# Swapping nanobody residues against a Brochothrix bacteriocin immunity protein

The starting design is a 113-residue nanobody that sets all three CDR loops against a largely helical face of the target, a bacteriocin immunity protein from Brochothrix.

Target sequence: MVNWYASGDERAKEAVKLISETIDTLSKNNHTPLITVLKEGYKELEKPTQSPALILSRLQLSISGCLMKNDIILSNESQKLLSQLSALSHIRYGS

Starting nanobody: QVQLQESGGGLVQAGGSLRLSCAASGNDFSIYYRGWYRQAPGKEREFVAAIWGRRVTDYADSVKGRFTISRDNAKNTVYLQMNSLKPEDTAVYYCASRGDKYWGQGTQVTVSS

Structure prediction before any mutation:
Amino acid sequence: MVNWYASGDERAKEAVKLISETIDTLSKNNHTPLITVLKEGYKELEKPTQSPALILSRLQLSISGCLMKNDIILSNESQKLLSQLSALSHIRYGS
Amino acid sequence: QVQLQESGGGLVQAGGSLRLSCAASGNDFSIYYRGWYRQAPGKEREFVAAIWGRRVTDYADSVKGRFTISRDNAKNTVYLQMNSLKPEDTAVYYCASRGDKYWGQGTQVTVSS
Repeated sequence: MVNWYASGDERAKEAVKLISETIDTLSKNNHTPLITVLKEGYKELEKPTQSPALILSRLQLSISGCLMKNDIILSNESQKLLSQLSALSHIRYGS
Repeated sequence: QVQLQESGGGLVQAGGSLRLSCAASGNDFSIYYRGWYRQAPGKEREFVAAIWGRRVTDYADSVKGRFTISRDNAKNTVYLQMNSLKPEDTAVYYCASRGDKYWGQGTQVTVSS
């Protein structure tokens, strides 16, 4: 549980961890579109060209759209991890 | 901080096999991305294979069916099993962690015809 981050870099580190854990709960048979979205978010957070907050906001939109478009059903574990990832996008830092 | 050490390269005849190893120092090995890339003289570094977490794998088309990425959690090590090697597989092979954020020093693989 993370309630506060000292920098956007720390938010990005936690996000990368959550993305990695989420992918580990998914399967290519059932979740390929979501795995693709998560892989792209991972890569961007590790070598950012924008702030982590902006990257995470766009990632959340991509995740939500992906789940709806593809009628993806998630395990309780996957859903919990994605909820934790979503919570990171609501935390604001100074510069 | 992640440090990566590749090993297992060498000289092999076409059709032969090699297994590369990428040992990592760090506490968060089991869930993080590990990838293999290669660079032949005069060419750009290219993607070879990756493992995401424990079981999601990706392969470049040129190696699919011949190379297998795997891992051993007890040794904090990721492997690249390379079968049916061809002269065009000759390159320095690099291990990368956390996408392509951290890199090893590389190991030379030379496939003679």

Numbering is sequential along each chain, with no antibody scheme. CDR1 lies against target V16, K17, S20, E21 and Y42. CDR2 covers target I23 and I35 and pairs charges with D24, K28 and K39, while CDR3 forms salt bridges with target E46 and K47.

All structures and outcomes here come from prediction, not measurement. Every swap is in the nanobody, and each design is compared with the parent, the best design so far.

## R54K

Q: What does R54K do in CDR2?

A: The score is essentially unchanged, so the parent stays. Lysine keeps the packing and backbone hydrogen bond with target D24 but loses arginine's salt bridge, which appears dispensable.

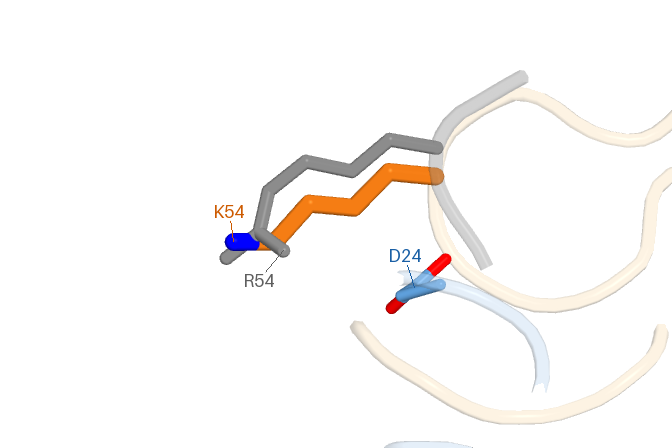
R54K beside target D24, with the old side chain gray, the new one orange and target residues blue. Dashes in these pictures mark polar contacts in a single prediction; only those that persist from model to model count as bonds in the text.

## R34M, R54K and V56Y

Q: How do R34M, R54K and V56Y fare together?

A: The modelled interface improves, and this becomes the parent. Like valine, Y56 packs against target I23 and I35, but it also reaches K28 and makes a backbone hydrogen bond to D24. K54 keeps only its backbone bond, and position 34 makes no lasting contact. The larger ring plausibly covers this greasy patch better, though its contribution is not isolated.

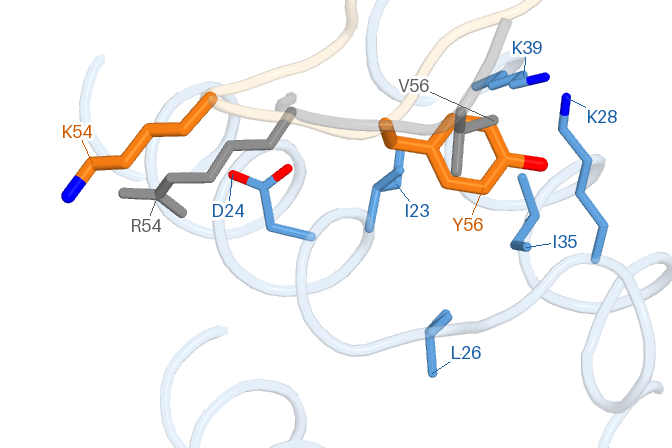
V56Y and R54K near target I23, D24, K28 and I35.

## D58Y, R98N and D100Y

Q: What follows from D58Y, R98N and D100Y?

A: The design scores far below the parent, with no reliable placement. The swaps remove charges that paired D58 with target K28 and K39, R98 with target E46, and D100 with target K47. Their combined loss is a likely cause.

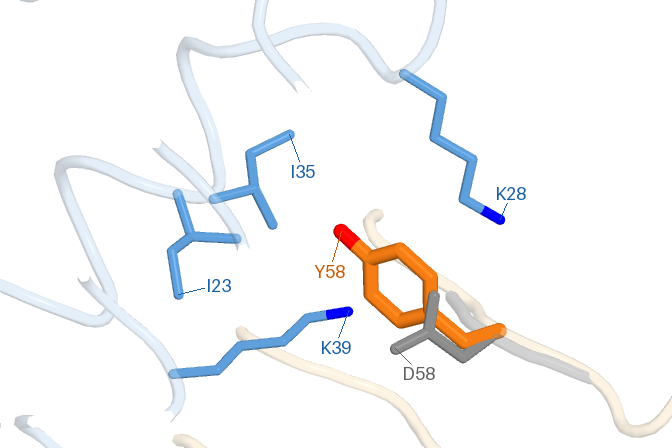
D58Y laid onto the parent's pose, near target K28 and K39.

## G99L

Q: What is the effect of G99L in CDR3?

A: The predicted effect is positive, and this is the new parent. Glycine only grazed target Y42, whereas leucine packs against Y42, K43 and E46, probably filling empty space. Nanobody W52 also gains a backbone hydrogen bond to target S20.

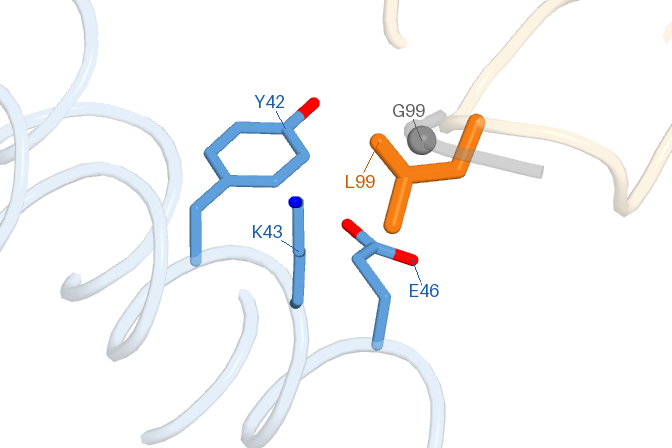
G99L beside target Y42, K43 and E46.

## F29D and Y33H

Q: How does CDR1 take F29D and Y33H?

A: This design scores above the parent and replaces it. H33 keeps tyrosine's packing and backbone hydrogen bond with target Y42, and position 29 has no stable contact either way. Nanobody Y32 gains packing on Y42, while K101 loses its bonds to target E46. These shifts do not clearly explain the gain.

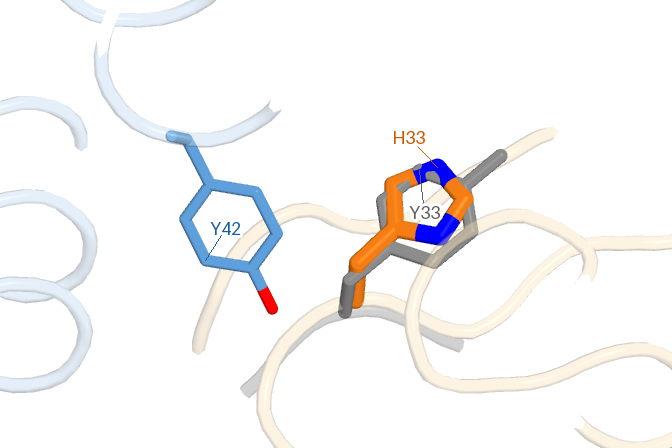
Y33H beside target Y42.

## Y56L, D58Q and R98Y

Q: What happens with Y56L, D58Q and R98Y?

A: The modelled interface deteriorates sharply, leaving no trustworthy pose. The ring over target I23 and I35 is gone, as are the charges facing target K28, K39 and E46. No single swap can be blamed.

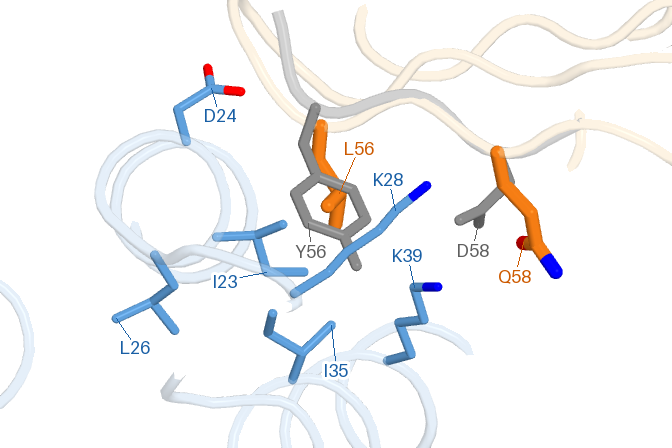
Y56L and D58Q laid onto the parent's pose, near target I23, K28, I35 and K39.

## Y32K and G53S

Q: Where do Y32K and G53S leave the design?

A: Far below the parent. K32 still touches target K17 and S20 but loses V16 and Y42, and puts a positive charge beside K17. S53 adds contacts with target S20, E21 and D24, yet nanobody H33 and W52 lose their backbone hydrogen bonds. Lost aromatic packing or crowding at position 53 could be responsible.

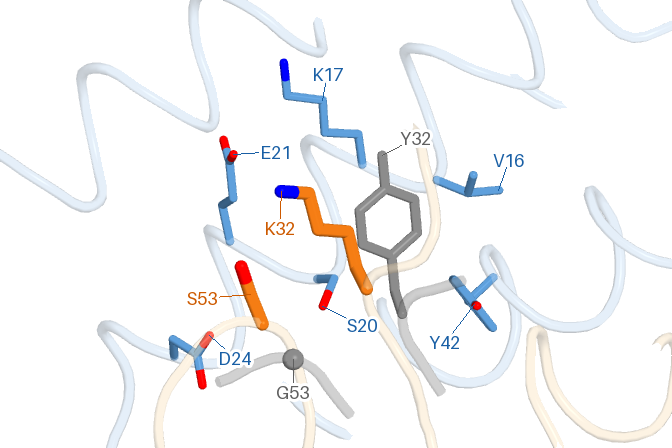
Y32K and G53S near target V16, K17, S20, D24 and Y42.

## I31S

Q: What does I31S do in CDR1?

A: The predicted effect is strongly negative. Isoleucine has no persistent contact in the parent, while serine touches target K17 and hydrogen-bonds to S20 and E21. However, nanobody Y32 loses its packing on target S20 and Y42, suggesting an unfavorable shift of the loop.

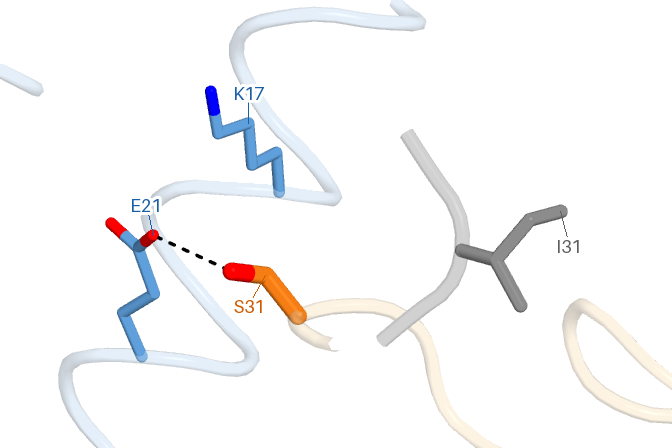
I31S near target K17 and E21, with the old binder laid onto the new pose.

## K54R, Y56T and D100E

Q: How do K54R, Y56T and D100E compare with the parent?

A: They score far below it. R54 regains packing on target D24, but T56 keeps only I23 of tyrosine's partners. E100, despite retaining the charge, loses the salt bridge and hardly reaches target K47. Those two losses are the likelier causes.

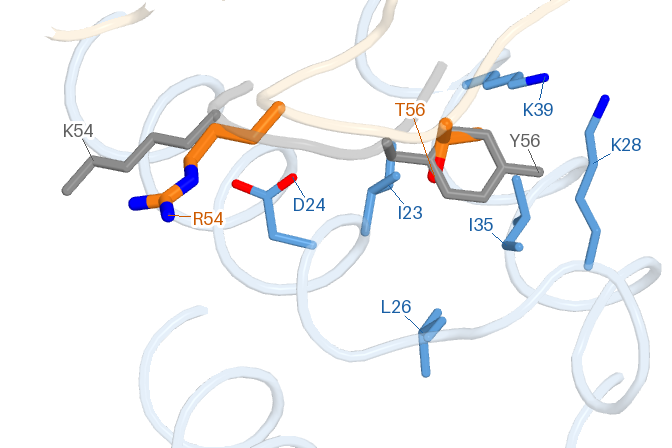
Y56T and K54R near target I23, D24, K28 and I35.

## Y56S, L99I and D100N

Q: What comes of Y56S, L99I and D100N?

A: The modelled interface deteriorates. S56 trades all of tyrosine's contacts for a hydrogen bond to target K39, and neutral N100 loses the salt bridge to target K47. I99 keeps leucine's partners and adds K47, apparently without compensating.

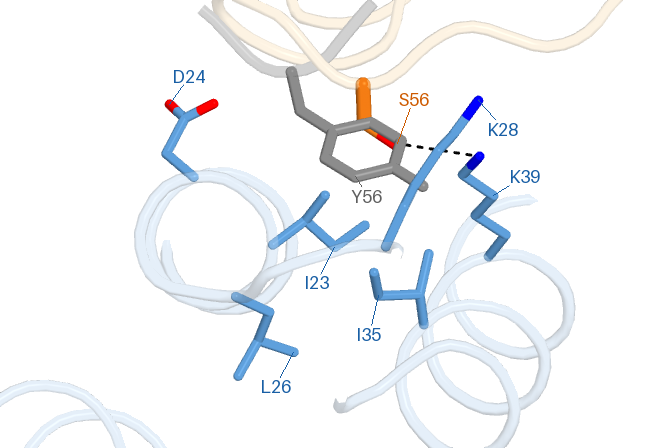
Y56S near target I23, K28, I35 and K39.

## D58G and L99Y

Q: What results from D58G and L99Y?

A: The predicted effect is heavily negative, and the nanobody's position becomes uncertain. Glycine cannot pair with target K28 and K39, and tyrosine may be too bulky for leucine's place against target Y42 and K43.

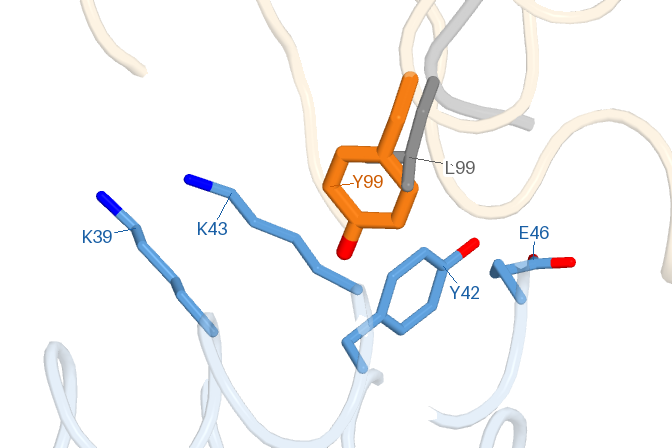
L99Y laid onto the parent's pose, near target K39, Y42, K43 and E46.

## D58Q

Q: What does D58Q do alone?

A: It scores far below the parent. Salt bridges to target K28 and K39 give way to one hydrogen bond with K39, and nanobody H33 and W52 lose their backbone bonds. This isolated swap suggests that the acid helps seat the whole interface.

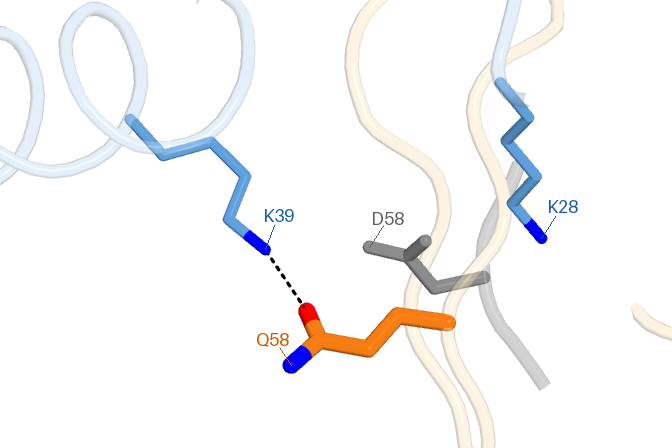
D58Q beside target K28 and K39.

## D100V

Q: How does D100V fare in CDR3?

A: The predicted effect is negative. Valine forms no lasting contact where aspartate paired with target K47. Nothing else shifts, so the lost charge probably explains the drop, which is smaller than for D58Q.

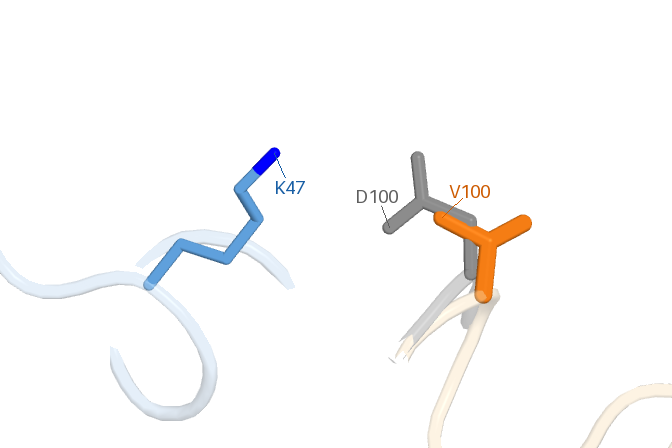
D100V beside target K47.

## D28T

Q: What about D28T in CDR1?

A: The design scores level with the parent, which is kept. Neither side chain makes a stable contact with the target.

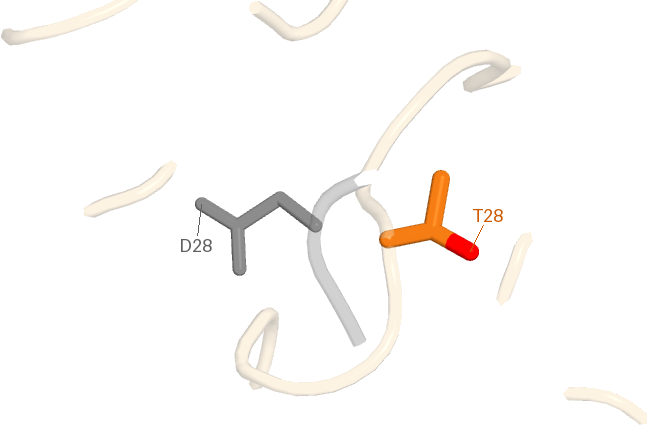
D28T, with the old binder laid onto the new pose and no target residue close enough to draw.

## G53V, Y56R and L99Y

Q: What do G53V, Y56R and L99Y produce?

A: The modelled interface deteriorates severely, with no dependable pose. Valine adds bulk where glycine skimmed target S20 and D24, arginine brings positive charge near target K28 and K39, and tyrosine may crowd target Y42. Any of these could contribute.

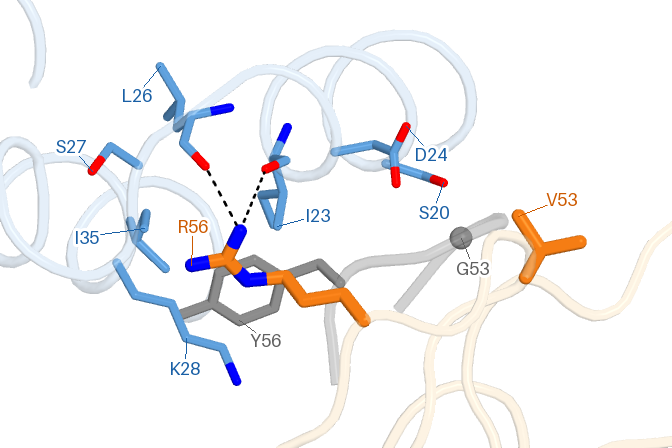
Y56R and G53V near target S20, I23, D24, K28 and I35.

## K54Y and Y56Q

Q: How do K54Y and Y56Q work out?

A: The design falls far below the parent and cannot be placed with confidence. K54 bonded to target D24 only through its backbone, so losing the Y56 ring over target I23 and I35 seems the likelier cause.

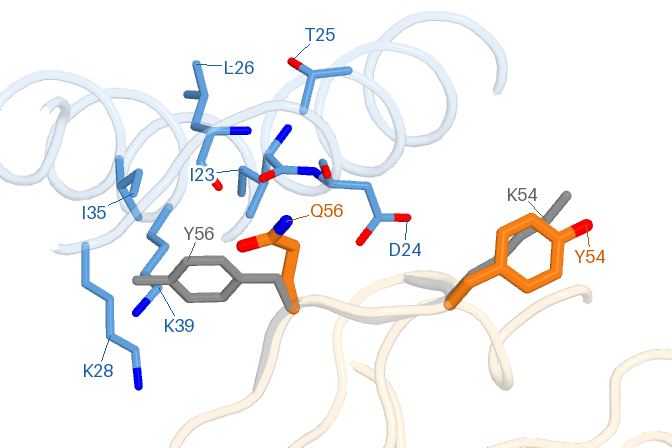
Y56Q and K54Y laid onto the parent's pose, near target I23, D24 and I35.

## S30Q and Y56Q

Q: What is the result of S30Q and Y56Q?

A: The predicted effect is strongly negative. Q30 packs on target K13, which serine only brushed. Q56 touches target I23 and hydrogen-bonds to the L26 backbone, but gives up D24, K28, I35 and K39, again pointing to the missing ring.

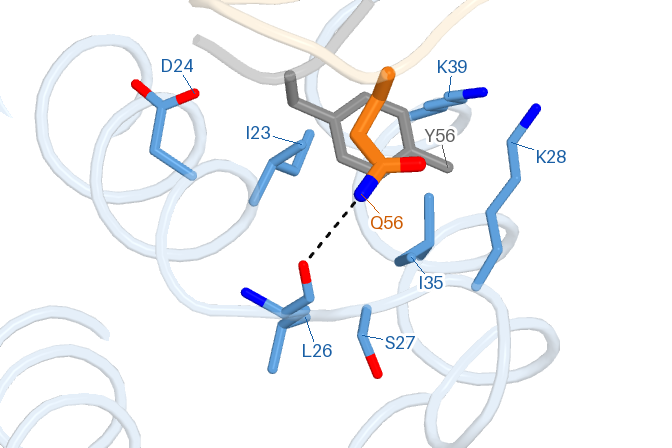
Y56Q near target I23, L26, K28, I35 and K39.

## What the target wants

The best design carries F29D, Y33H, R34M, R54K, V56Y and G99L. It scores far above the start, with a confidently predicted interface.

Final nanobody: QVQLQESGGGLVQAGGSLRLSCAASGNDDSIYHMGWYRQAPGKEREFVAAIWGKRYTDYADSVKGRFTISRDNAKNTVYLQMNSLKPEDTAVYYCASRLDKYWGQGTQVTVSS

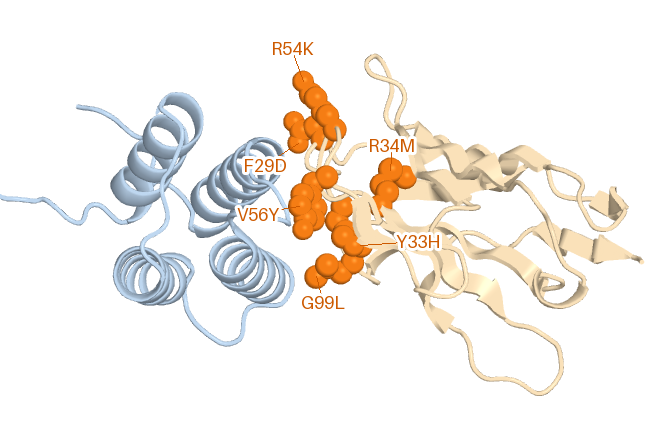
The final complex, with the target pale blue, the binder pale orange and side chains that differ from the start as orange spheres.

The predictions favor hydrophobic packing flanked by matched charges. In CDR2, they favor D58 between target K28 and K39, and Y56 over target I23 and I35. Every design replacing that tyrosine scores lower, though always with other swaps present. Neighboring W52, never varied, packs on target I23, K39 and Y42.

In CDR3, the models favor medium-sized, hydrophobic L99 against target Y42, K43 and E46, and the short acid D100 facing target K47. R98 pairs with target E46 but is never tested alone. In CDR1, aromatic Y32 and H33 sit against target Y42.

The predictions argue against removing the acids at nanobody positions 58 and 100, placing serine at 31 and, less certainly, enlarging G53 or L99. Extra contacts offer no assurance of a better score when established ones are lost.